# Minibinder design against an Aeromonas tetratrico peptide repeat protein

The target is the tetratrico peptide repeat group 5 domain-containing protein from Aeromonas.

Target sequence: MKQLNTLKAEGRIEEARQHGLLQLIEHPTHAELHYEVASLHDMLGREAQAIPLYQKAVSLGLGESSLRGALLGLGSSYRTTGRHAEALATFDEALSRFPDAVEFKVFRAMTCYNLGRSKEGMETLLGILATTTTDPALLPYRRAMALYAEDLDRRW

Starting binder: VFRRKLERLLERVDRRARSGRSRRSGGSDARIAAYAAELLEYYMEHDPDDPRVEALAMVLEELLA

Predicted complex (target, then binder):
């Protein structure tokens, strides 16, 4: 873990990946290590390779902060590799565990787009915007955005 | 079924090494793969229930991708 963090901080991501793979041999049931190695593959644009490592990390049992990160990485890797139904299921599970985590809602909305459910995706993003915006130009429209988040096709 | 899956994985490692193909990080990946393959063969023979068996297989899959 210390050697991995040093290589990552220096931007030597490929070397960190190789070192992490060696560390997995010595620590085959270390959940956090599987998560770290998964994220290194993700950073290198190797999302398909990251998926089994994220899955193993989750199955081994992660602390809450790492679990939140691993579920985001796993769902995002599913989405990027065209496994949209699996991405959606991953974000739904993540939201059951972290109901206030807006990052899962955002990525779930993107996945809805991939699944041909653009209305649902737009409604989700409008809901987030209505509850989180501090932009003075948007504040007068928060209620309207919240109503469209319930049904984008709404008429008054 | 599991042992046969590992044997096929080891055959893929051998084919990769003989072909001389180096898709990524070349020499380092090849050396790690050779090390992991050697250890996998050892544990398959002497202690196939060791948790390193699954980890070694996972590492080899990552290196062959």
């Amino acid at each position: 873990m210390k050697q991995l963090n040093t290589l990552k901080a220096e931007g030597r991501i490929e070397e960190a990946r190789q070192h992490g793979l060696l560390q997995l041999i010595e620590h085959p049931t270390h959940a956090e290590l599987h998560y770290e190695v998964a994220s290194l593959h993700d950073m290198l644009g190797r999302e398909a390779q990251a998926i089994p490592l994220y899955q193993k990390a989750v199955s081994l049992g992660l602390g809450e902060s790492s679990l939140r990160g691993a579920l985001l990485g796993l769902g995002s890797s599913y989405r990027t590799t065209g496994r949209h139904a699996e991405a959606l299921a991953t974000f739904d599970e993540a939201l059951s565990r972290f109901p206030d985590a807006v990052e899962f809602k955002v990525f779930r909305a993107m996945t809805c787009y991939n699944l041909g459910r653009s209305k649902e995706g737009m409604e989700t993003l409008l809901g987030i915007l209505a509850t989180t915006t501090t932009d003075p130009a948007l504040l007068p429209y928060r209620r309207a955005m919240a109503l469209y988040a319930e049904d984008l096709d709404r008429r008054w | 079924v599991f042992r046969r899956k590992l044997e096929r994985l080891l055959e893929r490692v051998d084919r990769r090494a003989r072909s001389g193909r180096s898709r990524r990080s070349g020499g380092s990946d090849a050396r790690i793969a050779a090390y992991a393959a050697e250890l996998l063969e050892y544990y398959m023979e002497h202690d196939p229930d060791d948790p390193r068996v699954e980890a070694l297989a996972m590492v080899l899959e990552e290196l062959l991708a």

All structures here are computer models, and all effects on binding are predicted from them rather than measured.

## Step 1: positions 35 and 62

The binder takes two replacements, tyrosine 35 to glutamate in helix 2 and glutamate 62 to valine in helix 3. Tyr35 rests on the target's Leu22 and Ile25, while Glu62 touches target Leu21 and Leu53 and hydrogen-bonds to His41 and Gln49.

According to the prediction, this variant binds better than the starting design, and it becomes the running best. Glu35 makes no steady contact. Val62 sits against target His41, Gln49 and Leu53 and keeps a backbone hydrogen bond to Gln49. Valine may suit this partly nonpolar patch better than a charge does, although this step cannot separate the two replacements.

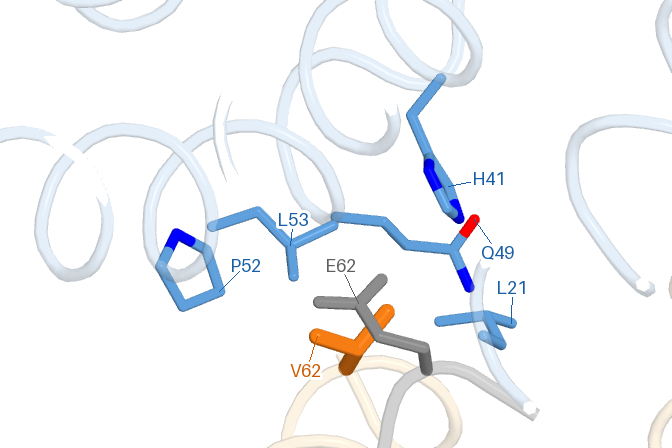
Glutamate 62 (gray) to valine (orange), with target Leu21, His41, Gln49, Pro52 and Leu53 in blue. Each close-up shows one of several predicted models, with close polar atoms joined by dashes; the text goes by what most predictions agree on, which may be fewer bonds.

## Step 2: positions 54 and 56

In binder helix 3, glutamate 54 changes to asparagine and leucine 56 to proline. Glu54 forms a salt bridge with target Lys56, and Leu56 leans on target Ile25.

The variant's predicted engagement with the target fades, so neither replacement is kept. Neither new residue holds a contact, and binder Met58 leaves target Lys56, though binder Val59 reaches target Ile25. Proline cannot donate a backbone hydrogen bond and may distort the helix.

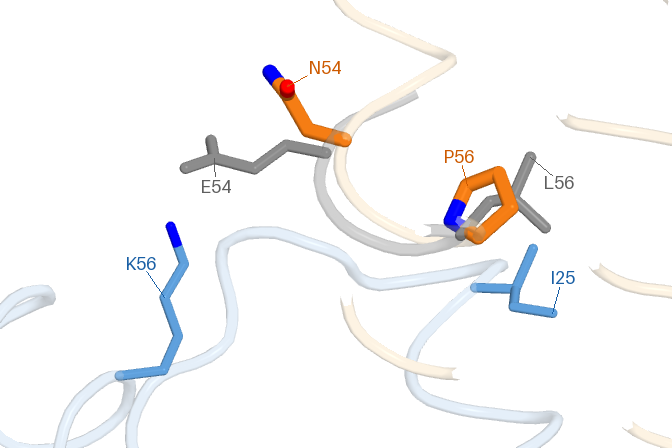
Glutamate 54 to asparagine and leucine 56 to proline, with target Ile25 and Lys56.

## Step 3: positions 25, 29 and 52

The binder's serine 25 changes to histidine, aspartate 29 to glutamate and arginine 52 to leucine. Ser25, in a loop, grazes target Arg46. Asp29, in helix 2, forms salt bridges with target Arg17 and Arg46 close to Glu14, and Arg52, in helix 3, touches target Ile25.

The modelled interaction loses a great deal of strength against the running best, and the variant is dropped. The binder cannot be placed reliably, so its new contacts are unknown. A longer acid at 29 might fit poorly between the target's arginines, but any of the three replacements could be responsible.

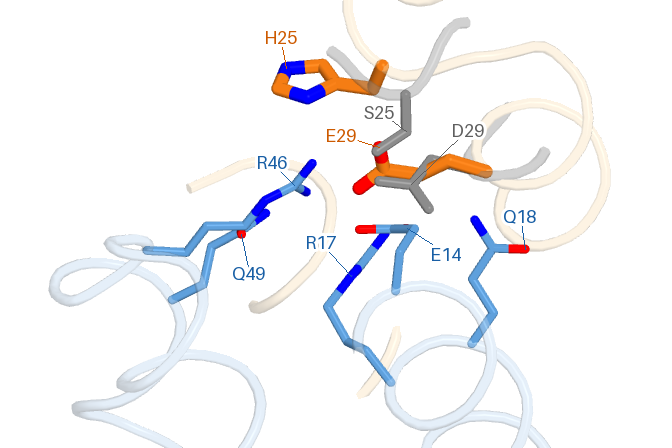
Aspartate 29 to glutamate and serine 25 to histidine, with target Glu14, Arg17, Gln18 and Arg46.

## Step 4: position 56

The only replacement is leucine 56 to alanine, where binder helix 3 meets target Ile25.

Once alanine is introduced, the predicted interaction strengthens, giving a new running best. Ala56 still touches Ile25. In binder helix 2, Ser28 gains a hydrogen bond to target Gln18, Glu35 reaches target Leu22, and Leu39 reaches target Ile25. The smaller side chain probably lets that helix settle closer. This apparently outweighs losing the salt bridge of binder Glu54 and the contact of binder Ala65 with target Gln49.

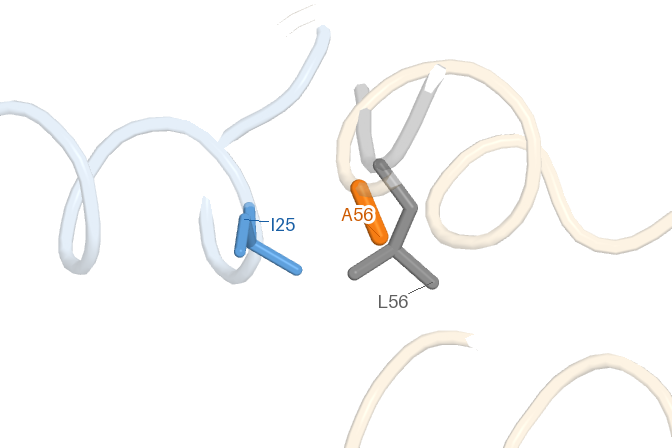
Leucine 56 to alanine, with target Ile25.

## Step 5: positions 55, 63 and 65

This step changes binder alanine 55 to isoleucine, leucine 63 to tyrosine and alanine 65 to leucine. In helix 3, Ala55 lies against target Ile25 and Pro28, and Leu63 against target Leu21. The terminal Ala65 only brushes target Gln49.

As a result of these replacements, predicted affinity decreases sharply, and the running best stands. No trustworthy bound arrangement emerges. All three side chains grow, so crowding is a plausible but unconfirmed cause.

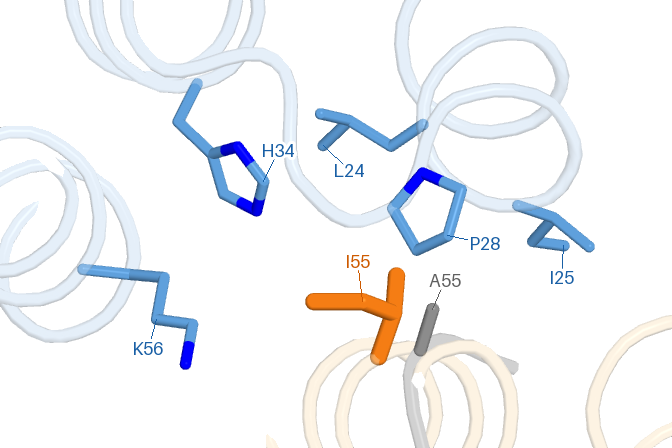
Alanine 55 to isoleucine, with target Leu24, Ile25, Pro28, His34 and Lys56.

## Step 6: positions 32, 58 and 65

The binder's isoleucine 32 changes to valine, methionine 58 to leucine and alanine 65 to glutamine. Ile32, in helix 2, contacts target Gln18 and Leu22. Met58, in helix 3, contacts target Leu53 and Lys56, and Ala65 scarcely reaches target Gln49.

The prediction has this variant binding better than the running best, and all three replacements carry forward. Val32 keeps both partners, Leu58 adds target Pro52, and Gln65 settles against target Gln49. Binder Glu54 regains its salt bridge and binder Arg52 meets target Ile25, while Arg52 and binder Tyr43 let go of target Glu26. Closer packing along helix 3 may explain the gain, but no single replacement can be credited.

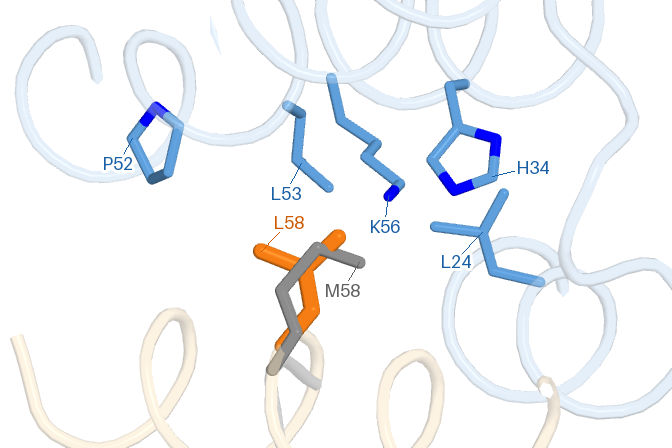
Methionine 58 to leucine, with target Pro52, Leu53 and Lys56.

## Step 7: position 5

In binder helix 1, lysine 5 changes to tyrosine. Lys5 has no lasting contact with the target.

The variant's predicted engagement with the target intensifies, and Tyr5 joins the running best. Tyrosine makes no steady contact either, so the interface contacts do not explain the gain.

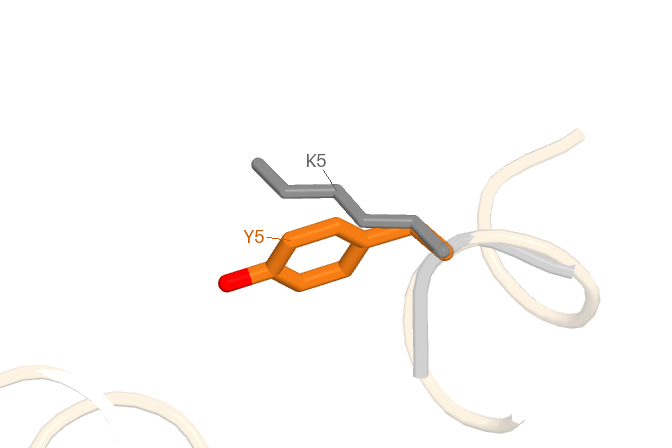
Lysine 5 to tyrosine, with no target residue near enough to draw.

## Step 8: position 24

The replacement is arginine 24 to glycine, in a binder loop. Arg24 lies against target Arg46, bringing two positive charges together.

The computed interaction roughly keeps the strength of the running best, which retains Arg24. Gly24 only skims Arg46, so relief from repulsion may be offset by lost packing.

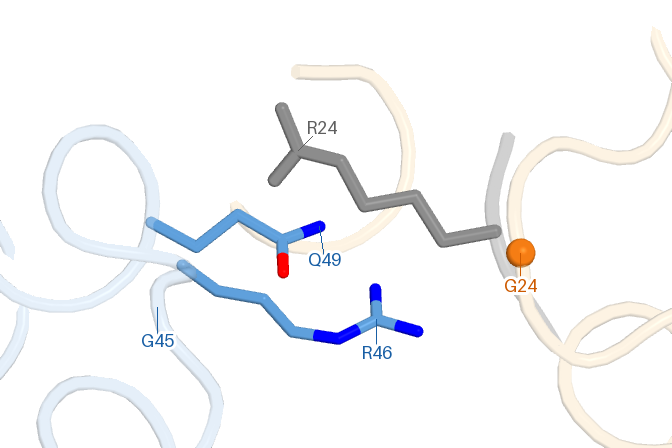
Arginine 24 to glycine, with target Gly45, Arg46 and Gln49.

## Step 9: positions 25, 31 and 35

The binder's serine 25 changes to arginine, arginine 31 to glutamate and glutamate 35 to arginine. Ser25 hydrogen-bonds to target Glu14. In helix 2, Arg31 has no regular partner and Glu35 touches target Leu22.

Once these are introduced, the predicted interaction persists essentially unaltered, and none is kept. Arg25 and Glu31 hold no contact, and Arg35 still touches Leu22. Binder Ser28 loses its bond to target Gln18, while binder Asp29 no longer sits near the like-charged target Glu14. These effects may be small or may cancel.

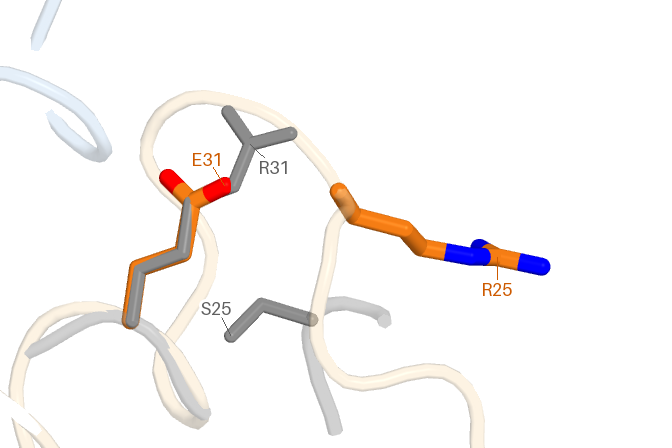
Serine 25 to arginine and arginine 31 to glutamate, with the old binder overlaid on the new pose and no target residue in range.

## Step 10: positions 24, 58 and 62

This step changes binder arginine 24 to asparagine, leucine 58 to tryptophan and valine 62 to histidine. Arg24 touches target Arg46. Leu58 and Val62 share target Pro52 and Leu53, and reach target Lys56 and Gln49 respectively.

As a result, predicted affinity decreases, and the variant is set aside. Asn24 hardly reaches Arg46 and Trp58 loses Lys56, while His62 gains target Leu21 and a hydrogen bond to target His41. Binder Pro51 and Arg52 lose target Pro28 and Ile25 respectively, suggesting that the larger rings shift helix 3.

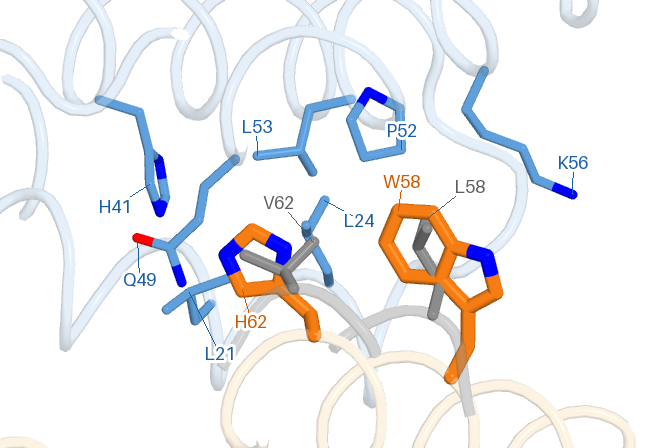
Valine 62 to histidine and leucine 58 to tryptophan, with target Leu21, His41, Gln49, Pro52, Leu53 and Lys56.

## Step 11: position 28

Serine 28 changes to proline, early in binder helix 2. Ser28 hydrogen-bonds to target Gln18.

According to the prediction, this variant binds about as well as the running best, and serine stays. Pro28 rests against Gln18, perhaps making up for the lost bond, while binder Leu58 slips off target Pro52. Proline is generally easier to accommodate in a helix's first turn than further along.

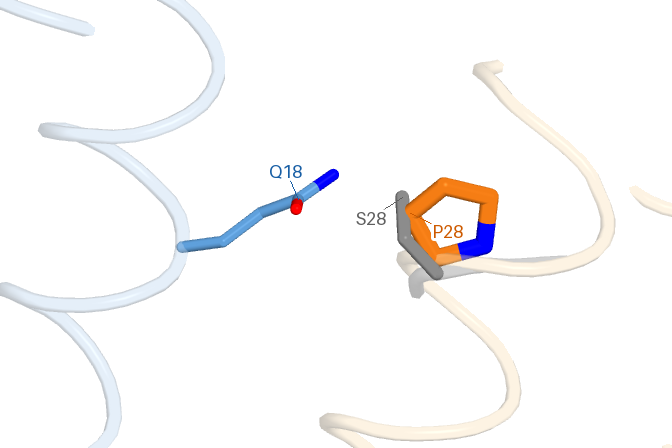
Serine 28 to proline, with target Gln18.

## Step 12: position 15

The replacement is arginine 15 to glutamate, at a site in binder helix 1 with no steady target contact.

The variant's modelled engagement remains about steady, and it is not adopted. Glu15 also finds no partner, which probably explains why the charge reversal matters little. Binder Ser28 loses its bond to target Gln18 at no evident cost.

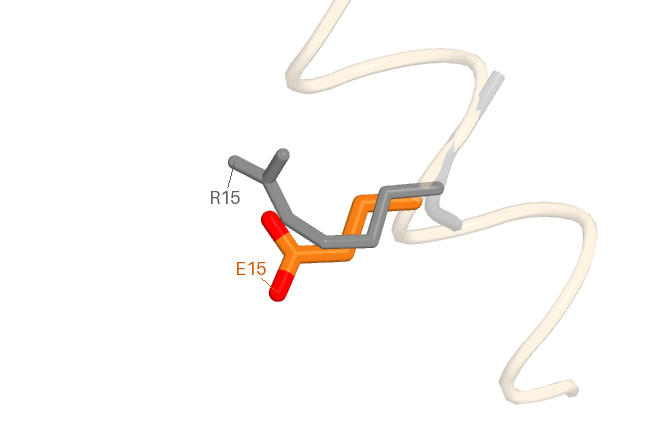
Arginine 15 to glutamate, with no target residue close enough to show.

## Step 13: positions 36, 52 and 63

The binder's alanine 36 changes to glycine, arginine 52 to histidine and leucine 63 to phenylalanine. Ala36, in helix 2, grazes target Leu22 and Ile25. Arg52 lies on target Ile25 and Pro28, and Leu63 on target Leu21.

The predicted interaction loses strength against the running best, which stays as it is. Gly36 only brushes Ile25, His52 keeps just Pro28, and Phe63 trades Leu21 for a faint touch on target Gln49. Binder Asp29 also loses its hydrogen bond to target Gln18. Thinner nonpolar packing and glycine's flexibility could both contribute.

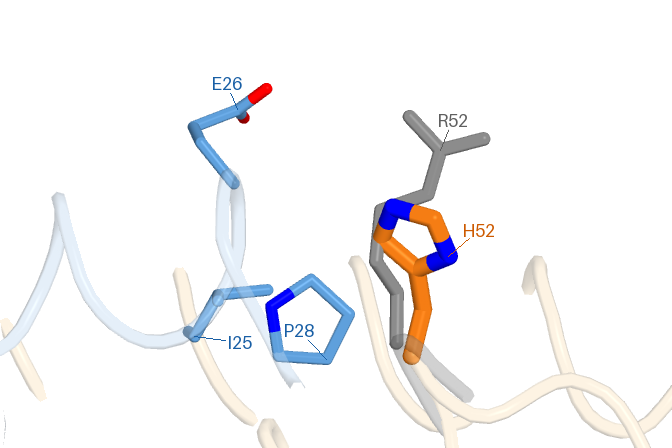
Arginine 52 to histidine, with target Ile25, Glu26 and Pro28.

## Step 14: position 59

Valine 59 changes to tyrosine, midway along binder helix 3. Val59 sits against target Leu21 and Ile25.

Once tyrosine is introduced, the predicted interaction weakens greatly, and valine stays. Tyr59 leaves Leu21, contacts target Leu24, Ile25 and Leu53, and hydrogen-bonds to target His34 and the Leu24 backbone. Elsewhere, binder Asp29, Pro51 and Glu54 lose their links to target Gln18, Pro28 and Lys56 respectively. The large ring probably makes its own contacts at the expense of the overall fit.

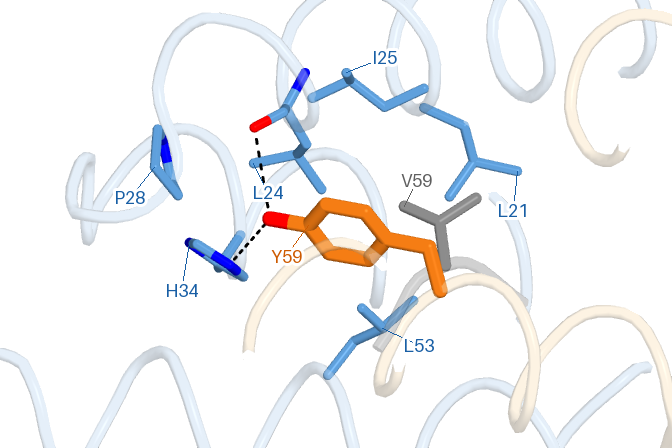
Valine 59 to tyrosine, with target Leu21, Leu24, Ile25, His34 and Leu53.

## Step 15: positions 11 and 28

The binder's glutamate 11 changes to alanine and serine 28 to proline. Glu11, in helix 1, has no steady target partner, and Ser28 bonds to target Gln18.

With these replacements, predicted affinity more or less holds, and neither carries forward. Ala11 stays out of contact and Pro28 just grazes Gln18. Binder Tyr43 and Arg52 pick up target Glu26, while binder Leu58 loses target Pro52. The serine's hydrogen bond again appears dispensable.

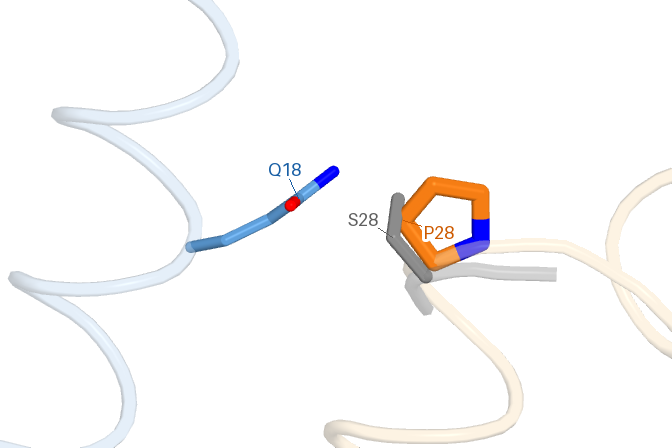
Serine 28 to proline, shown beside target Gln18.

## Step 16: position 62

The replacement is binder valine 62 to glutamate, the starting residue. Val62 contacts target Gln49, Pro52 and Leu53, with a backbone hydrogen bond to Gln49.

According to the prediction, this variant binds worse than the running best, so valine remains. Glu62 keeps the same partners, which suggests a cost for shielding its charge from water without a salt bridge. Binder Val32, Arg52 and Glu54 also lose contacts, although binder Tyr43 and Ala55 gain some. This lone replacement supports a role for valine in the gain at step 1.

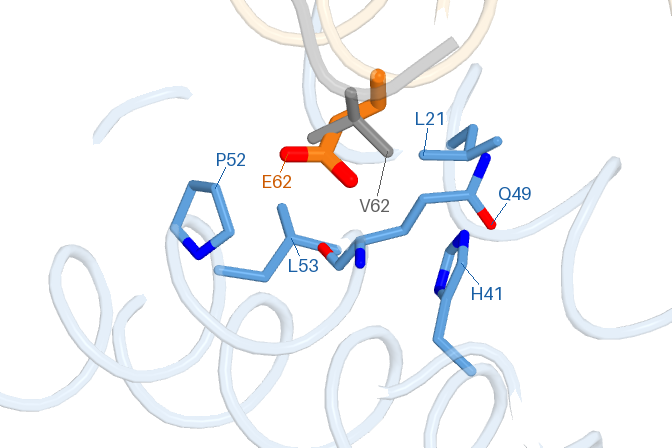
Valine 62 to glutamate, with target Leu21, His41, Gln49, Pro52 and Leu53.

## Step 17: positions 32, 62 and 65

The binder's valine 32 changes to tryptophan, valine 62 to asparagine and glutamine 65 to histidine. Val32 touches target Gln18, Leu21 and Leu22. Val62 touches target Pro52 and Leu53 and shares target Gln49 with Gln65.

The variant's predicted engagement fades, and it is discarded. Trp32 loses Leu21, while His65 keeps Gln49. Asn62 meets target Leu21 and hydrogen-bonds to target Arg17, His41 and Gln49, but leaves Pro52 and Leu53. Binder Asp29 loses its salt bridge to target Arg46, and binder Glu35 leaves target Leu22. The new hydrogen bonds apparently do not repay these losses, though the cause cannot be pinned on one replacement.

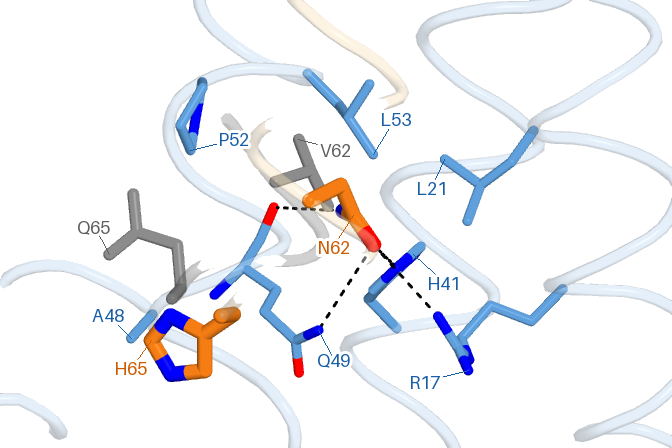
Valine 62 to asparagine and glutamine 65 to histidine, with target Arg17, His41, Gln49, Pro52 and Leu53.

## What the predictions favor

The best design overall comes from step 7 and is predicted to bind far better than the start, with a confidently modelled interface. It carries Tyr5, Val32, Glu35, Ala56, Leu58, Val62 and Gln65.

Final binder: VFRRYLERLLERVDRRARSGRSRRSGGSDARVAAEAAELLEYYMEHDPDDPRVEAAALVLEVLLQ

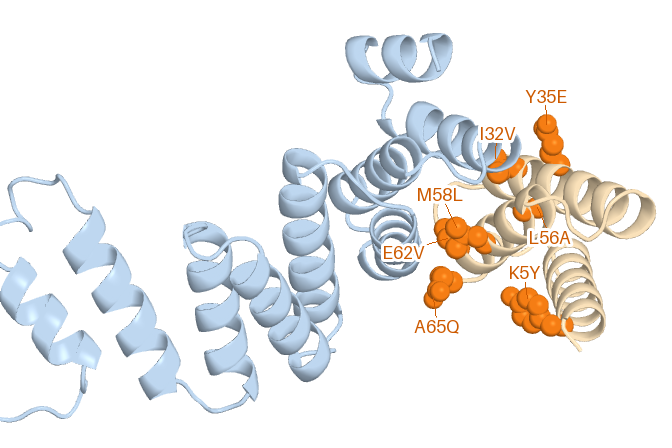
The final complex, with the target pale blue, the binder pale orange and side chains that differ from the start as orange spheres.

The predictions favor compact nonpolar side chains over two target patches. Binder Val32, Leu39, Ala55, Ala56, Val59 and Leu63, helped by Pro51 and Arg52, cover the target's Leu21, Leu22, Ile25 and Pro28. Binder Leu58 and Val62 cover the target's Pro52 and Leu53. The clearest preferences, each tested alone, are alanine over leucine at 56, valine over tyrosine at 59 and valine over glutamate at 62.

Around this core, the favored design pairs binder Asp29 with target Arg17 and Arg46, and binder Glu54 with target Lys56, although neither acid is tested alone. Binder positions 15, 24 and 28 tolerate the replacements tried, and tyrosine at 5 is favored for reasons the contacts do not show.

The predictions argue against large rings on the contact face and, less directly, against proline or glycine inside the contacting helices. They also disfavor gaining hydrogen bonds at 59 or 62 at the price of close nonpolar packing.